# Redesigning a nanobody against an acylphosphatase

The target is an acylphosphatase from Rhodobacterales: MTTVAMKARVTGRVQGVAFRTWARAEALRHGLTGWVRNEPDGSVRALLMGPSDSVADMVRHMGRGPGAASVKDVLTERTDPDPGISGFSITG

The starting nanobody is: DVQLVESGGGLVQPGGSLRLSCAASGRTSRTYDMGWFRQAPGKAREFVVAINWDGSTKDAVSLEGRFTISRDNAKNTVYLQINSLRPEDTAVYYCASQDFRSTDLLEEANWYFYWGQGTLVTVSS

Predicted structure:
């Protein structure tokens, strides 16, 4: 499969630090589709879809985040691609 | 960052056994999933075995269970036990790690962000 889909949950100081805006810009630069959102528990969740190398690179970048962020953990789960999603959006 | 150093390679006879070590140093709080890959001369790097942070493992089916990974979190070290060595096991063996957690162990090398410099295993009569 040339297109992979990964759900990611990012913990740490990751809200209120422009994480979602940064993540959308990085995802679009890598040609990924999906979404990113804040969760009530303080984490950020994302769906990343695209070529395996691009998704892997995006996961690596999310481990750092934007300069104001302090990422503690990134947990990923492989899932089925959703062909109904286009672009990369901030959903919450 | 994380530094990985493999050791334990050498010359062994067919049918023998060998134990490789991979010591992690640096920011080891993020060395969650770790694995072993190998590369024979003129061939692509191939997956051997991996272990996640909770101790579950995944090995390459083609290697018929001859390769066993274990980890000692107190020493930040993973081990590769290789049994019933064959000449085709001759390769440079690399330790690799991810700094994220995955619910399923990944076999593709592009998911591993930190790599050691490798240790050579030669199986020759």
């Amino acid at each position: 499969m040339t297109t992979v889909a990964m759900k990611a949950r990012v913990t740490g100081r990751v809200q209120g630090v422009a994480f979602r805006t940064w993540a959308r810009a990085e995802a679009l630069r890598h040609g990924l589709t999906g979404w990113v959102r804040n969760e009530p528990d303080g984490s950020v969740r994302a769906l990343l879809m695209g070529p395996s190398d691009s998704v892997a690179d995006m996961v690596r970048h999310m481990g750092r985040g934007p300069g104001a962020a302090s990422v503690k953990d990134v947990l990923t789960e492989r899932t089925d691609p959703d062909p109904g999603i286009s672009g990369f959006s901030i959903t919450g | 960052d994380v530094q990985l150093v493999e050791s334990g390679g050498g010359l062994v006879q067919p049918g023998g056994s060998l134990r490789l070590s991979c010591a992690a140093s640096g920011r080891t709080s993020r060395t969650y999933d770790m694995g072993w890959f190998r590369q024979a001369p003129g061939k692509a790097r191939e997956f051997v075995v991996a272990i996640n942070w909770d101790g579950s493992t995944k090995d390459a089916v083609s290697l018929e269970g001859r390769f066993t990974i274990s980890r000692d979190n107190a020493k930040n070290t993973v081990y590769l036990q290789i049994n019933s060595l064959r000449p085709e096991d001759t390769a440079v063996y690399y330790c690799a790690s991810q700094d994220f957690r995955s619910t399923d162990l990944l076999e593709e090398a592009n998911w591993y962000f930190y790599w050691g410099q490798g240790t050579l295993v030669t199986v020759s009569s």

The site spans a target helix, running through S52 to R64, and neighbouring strands carrying V4 to M6 and K72 to R78. The nanobody's CDR3 loop lies across both, pairing its backbone with target V74 and T76, while CDR1 reaches target G63 and D73.

All structures and binding effects here come from a predictive model, not from measurement. Numbering is sequential along each chain rather than by an antibody scheme. Every swap is in the binder, and each trial is compared with the best design so far, called the parent sequence.

## Trial 1: T103A + N110R

What happens when CDR3 trades a threonine for alanine and an asparagine for arginine? The pair is predicted to be neutral, and the parent sequence stays.

A103 keeps the backbone hydrogen bond to target T76, which needs no particular side chain, and adds packing on target E77. N110 hydrogen bonds to target S52 and D53; R110 keeps the first bond and forms a salt bridge with D53. Exposed charges are already well solvated, which may explain the lack of net gain.

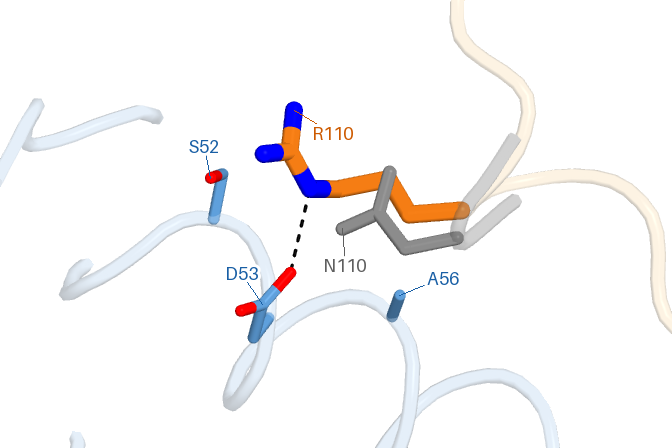
N110R beside target S52, D53 and A56, with the old side chain gray, the new one orange and target residues blue. In every panel, a dashed line is a polar contact in that particular model; the text goes by what most predictions agree on, which may be fewer bonds.

## Trial 2: D104W + W111F

And if CDR3 gains a tryptophan in one place and loses one in another? The modelled interaction gets stronger, and both swaps carry forward.

D104 has no steady contact, whereas W104 lies against target V4, M6, E77 and R78. The smaller F111 keeps target M6, V55 and A56 but gives up V59, which binder F113 picks up along with A56. Binder T103 loses its backbone bond, and binder E108 its salt bridge to target R78. Added nonpolar burial plausibly outweighs those losses, though neither swap is tested alone.

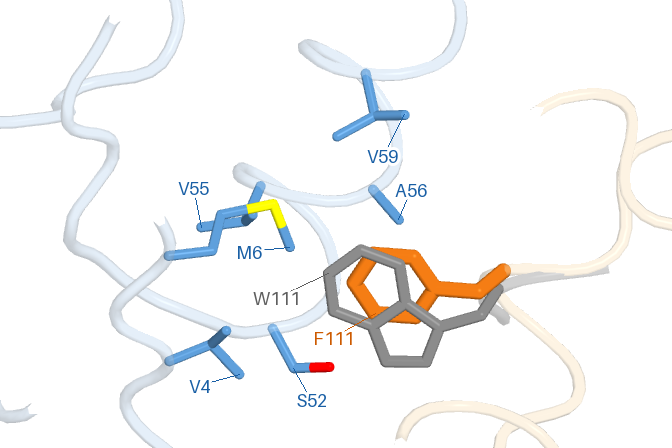
W111F among target V4, M6, S52, V55, A56 and V59.

## Trial 3: R101Y + W104Y

How do two tyrosines fare in CDR3? Predicted affinity decreases sharply.

In the parent sequence, R101 forms a salt bridge with target D73 and pairs with the target strand. Tyrosine removes that charge and offers less surface than W104. Either could matter, but the model cannot place this variant reliably, so its contacts are unknown.

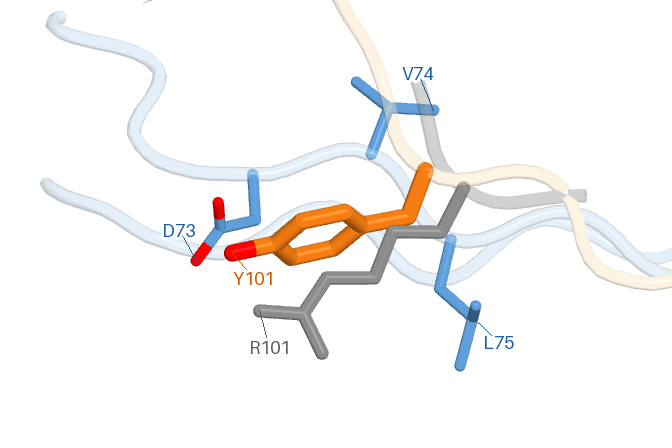
R101Y near target D73, V74 and L75.

## Trial 4: R30K + E107R

What about lysine in CDR1 and a charge reversal in CDR3? This design is superior by the score and becomes the parent sequence.

R30 by now only grazes target G63, V71 and K72. K30 hydrogen bonds to the backbone of V71 and K72, as suits a donor facing carbonyl oxygens. Binder S102 also gains a bond to target T76. Position 107 makes no steady contact before or after, so any contribution there is presumably indirect.

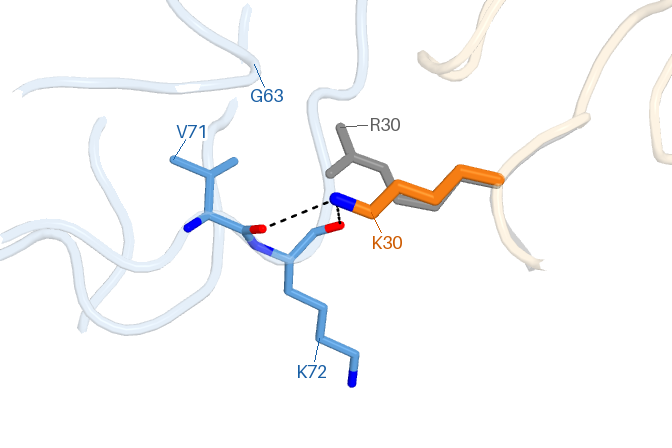
R30K near target G63, V71 and K72.

## Trial 5: K30R + T31I

Suppose arginine returns to CDR1 with an isoleucine beside it? The variant is far less likely to bind, by the model.

K30's bonds to the target backbone are at stake, while T31 has no steady contact to lose. No dependable pose emerges, and the contacts do not explain so large a drop.

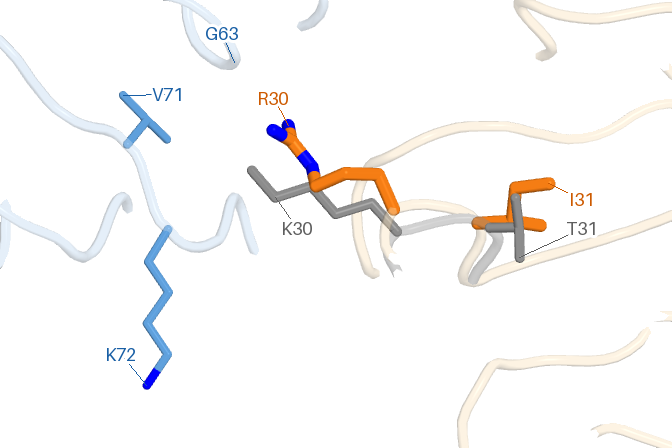
K30R and T31I with target G63, V71 and K72.

## Trial 6: T31I + R101Y

What if that isoleucine is paired with tyrosine at 101? Predicted affinity is essentially unchanged, and neither swap is kept.

I31 stays off the target. Y101 loses the salt bridge to target D73 but retains the backbone bonds to V74 and T76 and the packing on L75. Binder S102 and W104 lose hydrogen bonds to target T76. The charge at 101 thus looks dispensable, which shifts suspicion in trial 3 toward W104Y.

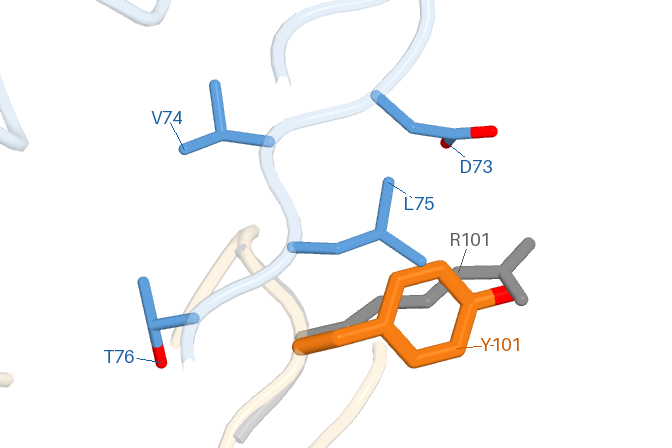
R101Y along target D73, V74, L75 and T76.

## Trial 7: Y32R + L105Y

How does the model respond to arginine at 32 and tyrosine at 105? The modelled interaction gets much weaker, with no trustworthy placement.

Y32 hydrogen bonds to target D73, and L105 only brushes target M6 and T76. Arginine could in principle pair with an aspartate, but it may lack the ring's fit, or Y105 may crowd the interface.

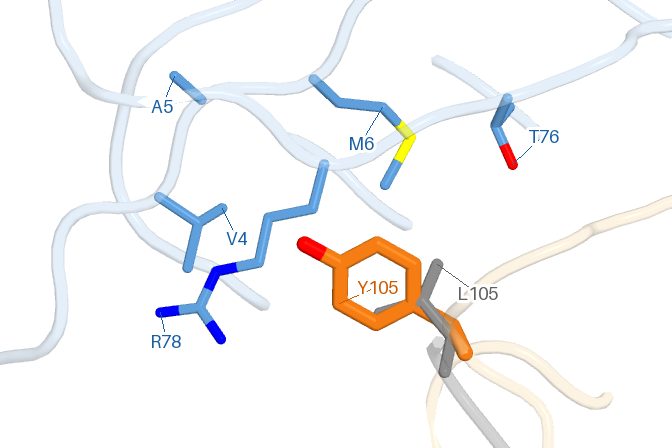
L105Y near target V4, A5, M6, T76 and R78.

## Trial 8: R101P + S102L + F111E + F113I

What comes of proline, leucine, glutamate and isoleucine together in CDR3? They are predicted to be strongly deleterious, leaving the pose uncertain.

Proline lacks the backbone NH used in strand pairing, and leucine cannot make S102's side-chain bond to target T76. Glutamate brings charge to the nonpolar patch under F111, while isoleucine removes the ring lying on target A56, V59 and R60. Any of these could contribute.

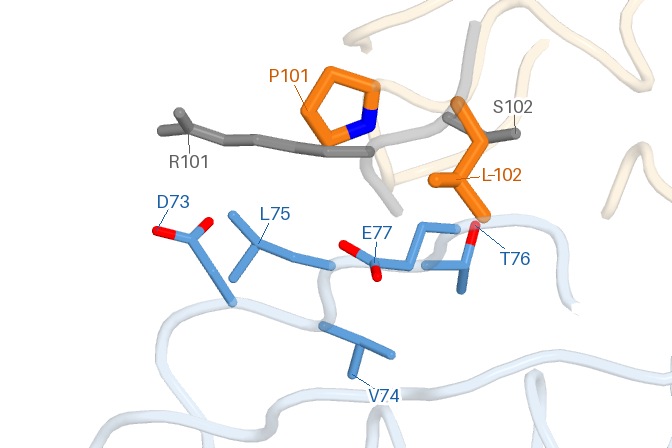
R101P and S102L overlaid on the earlier design's pose, with target D73 through E77.

## Trial 9: N110H + F111T

And histidine with threonine, side by side in CDR3? Predicted affinity decreases steeply, and no convincing complex forms.

Histidine may not reproduce N110's bonds to target S52 and D53. Threonine is probably too small and polar to cover target M6, V55 and A56 as F111 does.

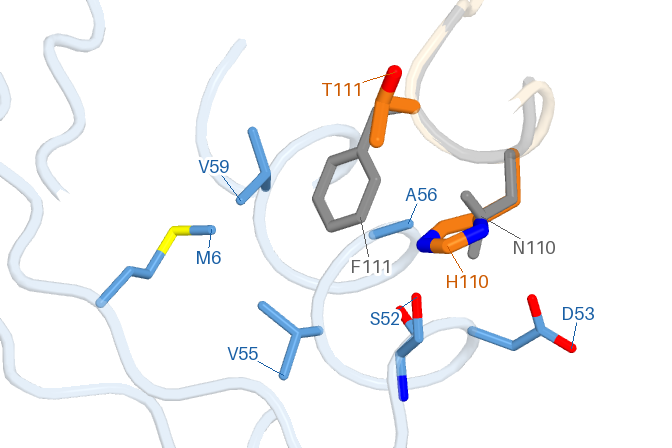
N110H and F111T overlaid on the earlier design's pose, with target M6, S52, D53, V55, A56 and V59.

## Trial 10: F100Y + L105H

What do tyrosine at 100 and histidine at 105 bring? A design far inferior by the score, with unresolved contacts.

F100 nestles against target V59, V74 and T76, where an added hydroxyl might be buried without a partner. However, position 105 changes here and in trial 7, so the leucine may matter more than its light contact suggests.

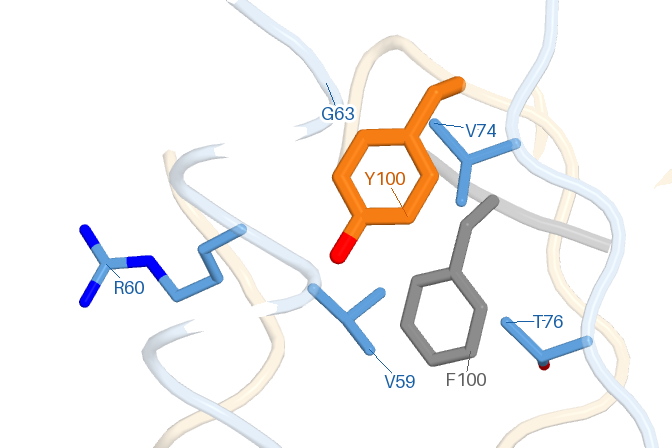
F100Y among target V59, R60, G63, V74 and T76.

## Trial 11: Y32L + F100V + W104K + N110R

Where does exchanging three aromatics and an asparagine lead? By the model, binding becomes much less likely, and the pose is unreliable.

N110R is tolerated in trial 1, so the other swaps are likelier causes. They remove Y32's bond to target D73 and shrink the nonpolar surfaces at 100 and 104.

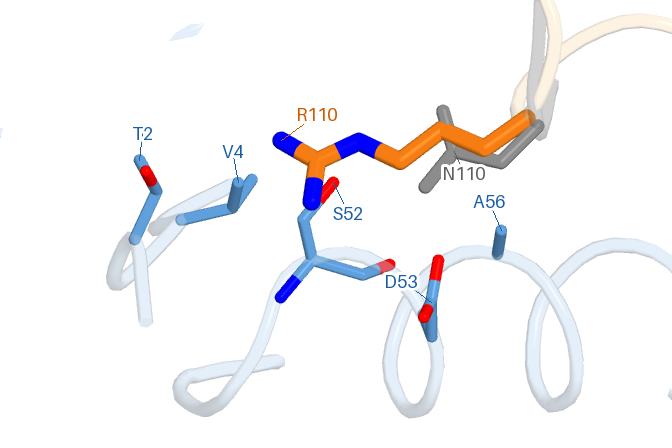
N110R overlaid on the earlier design's pose, with target T2, V4, S52, D53 and A56.

## Trial 12: Y32F + F100G + R101Y + F113M

How about a phenylalanine in CDR1 with three CDR3 swaps? The modelled interaction weakens greatly, and the binder finds no settled position.

F32 lacks the hydroxyl for target D73, G100 leaves nothing to pack against target V59 and V74, and M113 replaces a flat ring with a flexible chain. R101Y, tolerated in trial 6, is the least suspect.

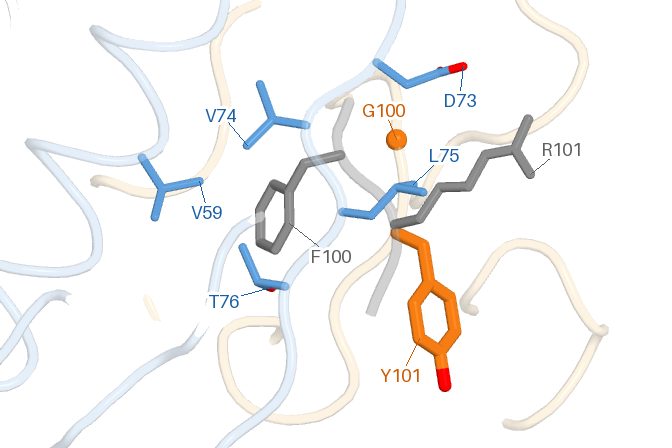
R101Y and F100G with target V59, D73, V74, L75 and T76.

## Trial 13: K30R + D33N + R101V + S102G

What follows from two swaps in each of these loops? Predicted affinity increases, and all four enter the parent sequence.

R30 makes the same bonds as K30 to the backbone of target V71 and K72, so arginine alone is unlikely to explain trial 5. Position 33 stays out of steady contact. V101 gives up the salt bridge but keeps the backbone pairing and the packing on target L75, while G102 loses serine's bond to target T76. Valine favors strand geometry and glycine may ease the turn, but the gain cannot be assigned to one swap.

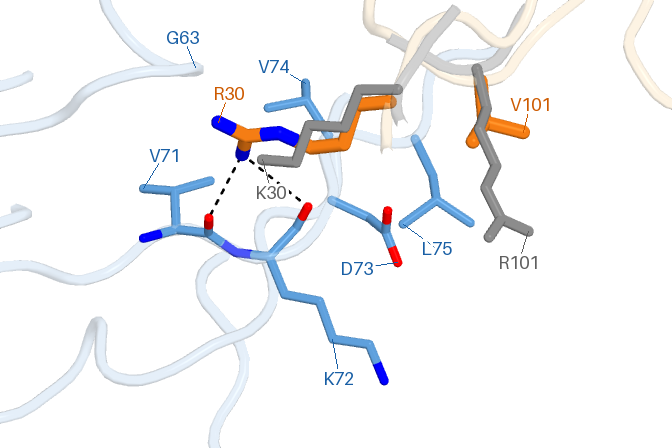
R101V and K30R with target G63 and V71 through L75.

## Trial 14: W104S + F113H

What is the effect of serine at 104 and histidine at 113? It is predicted to be highly deleterious, and the new contacts cannot be read.

Serine cannot span target V4, M6, E77 and R78 as tryptophan does. Histidine keeps a ring, but a more polar one that probably suits target A56 and V59 less well.

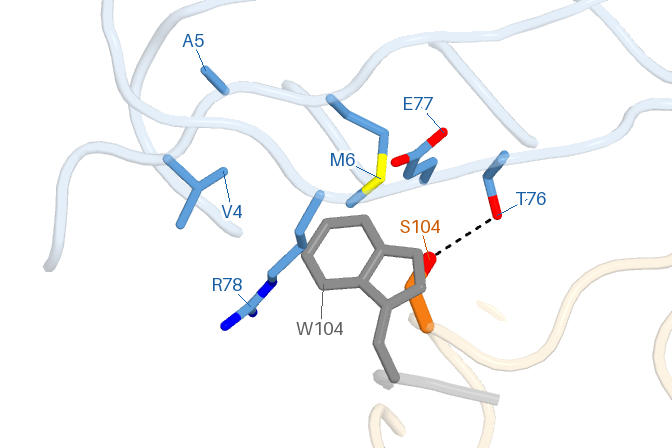
W104S near target V4, A5, M6, T76, E77 and R78.

## Trial 15: Y32R + F113I

How do arginine at 32 and isoleucine at 113 behave together? The result is markedly inferior by the score and lacks a credible pose.

Y32's bond to target D73 and F113's packing on the target helix are both at stake. Isoleucine is still nonpolar, so if it is responsible, shape presumably matters.

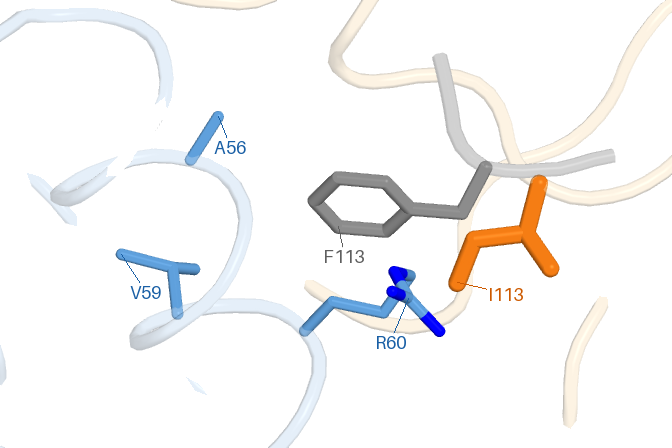
F113I beside target A56, V59 and R60.

## Trial 16: N110W + Y114G

Suppose CDR3 gains a ring at 110 and loses one at 114? The modelled interaction gets far weaker, with the docking left in doubt.

Tryptophan may fit poorly where N110 bonds to target S52 and D53. Y114 makes no steady target contact, but glycine there could loosen the loop.

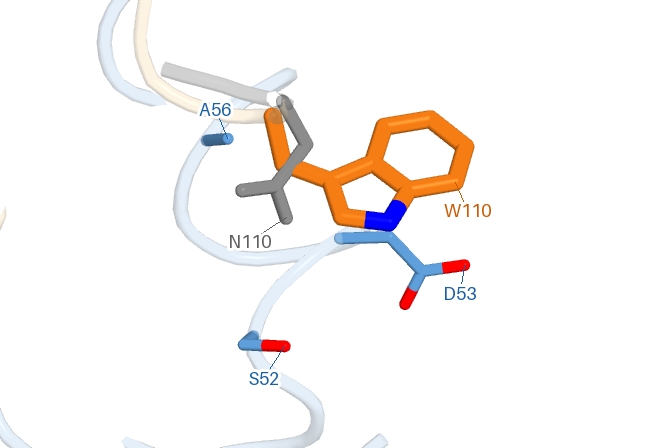
N110W beside target S52, D53 and A56.

## Trial 17: R30G + Y32W

What about glycine and tryptophan in CDR1? Predicted affinity decreases heavily, and no firm placement results.

Glycine has no side chain to reach the backbone of target V71 and K72. Tryptophan stays aromatic, but its donor sits differently from tyrosine's and may miss target D73.

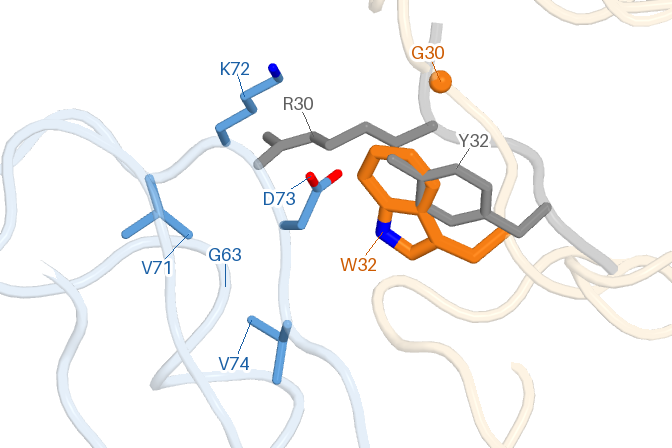
R30G and Y32W with target G63, V71, K72, D73 and V74.

## Trial 18: W104Y + F113I

How do tyrosine at 104 and isoleucine at 113 combine? The model rates the variant much less likely to bind and cannot fix its pose.

Both shrink side chains that cover the target, at V4 and M6 and along the helix respectively. Each appears only in steep declines, although never alone.

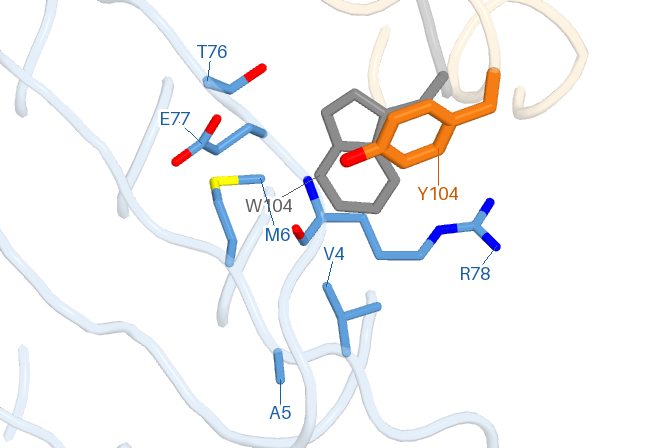
W104Y overlaid on the earlier design's pose, with target V4, A5, M6, T76, E77 and R78.

## Trial 19: R30F + Y32N + N110R + Y114W

What happens with these four swaps across CDR1 and CDR3? The set is predicted to be severely deleterious, with no well-defined complex.

F30 cannot donate side-chain hydrogen bonds to the target backbone, and N32 may be too short to reach target D73. These seem likelier causes than the previously tolerated R110, while the effect of W114 is unknown.

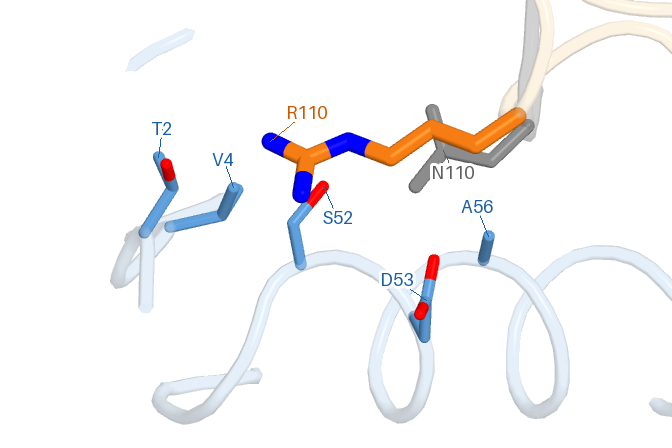
N110R overlaid on the earlier design's pose, with target T2, V4, S52, D53 and A56.

## What this target wants

The best design comes from trial 13 and differs from the start by D33N + R101V + S102G + D104W + E107R + W111F. Its predicted affinity is far higher than the start's, and its modelled interface is confident, including a salt bridge from binder framework D1 to target R64.

Its sequence is: DVQLVESGGGLVQPGGSLRLSCAASGRTSRTYNMGWFRQAPGKAREFVVAINWDGSTKDAVSLEGRFTISRDNAKNTVYLQINSLRPEDTAVYYCASQDFVGTWLLREANFYFYWGQGTLVTVSS

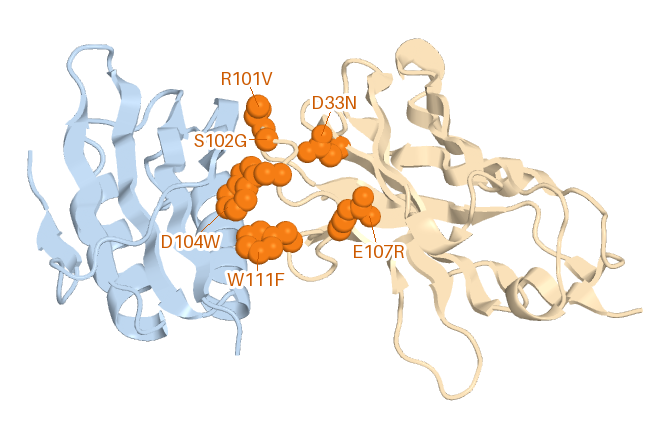
The final complex, with the target pale blue, the binder pale orange and side chains that differ from the start as orange spheres.

The predictions favor a binder that pairs with the target's strand and covers the nearby nonpolar surface with rings. Position 101 needs a backbone that can bond to target V74 and T76 and a side chain that rests on L75, with no charge required. Around it, F100 covers target V59 and V74, W104 covers V4, M6, E77 and R78, and F111 and F113 cover the helix from V55 to R60.

At the edges, the model favors hydrogen bonding: lysine or arginine at 30 for the backbone of target V71 and K72, tyrosine at 32 for D73, and asparagine at 110 for S52 and D53, with arginine tolerated there in one pairing.

The predictions argue against smaller or more polar replacements for the four CDR3 rings, proline at 101, and changes to Y32 or L105. Because the swaps always come in groups, these warnings are inferences about individual positions.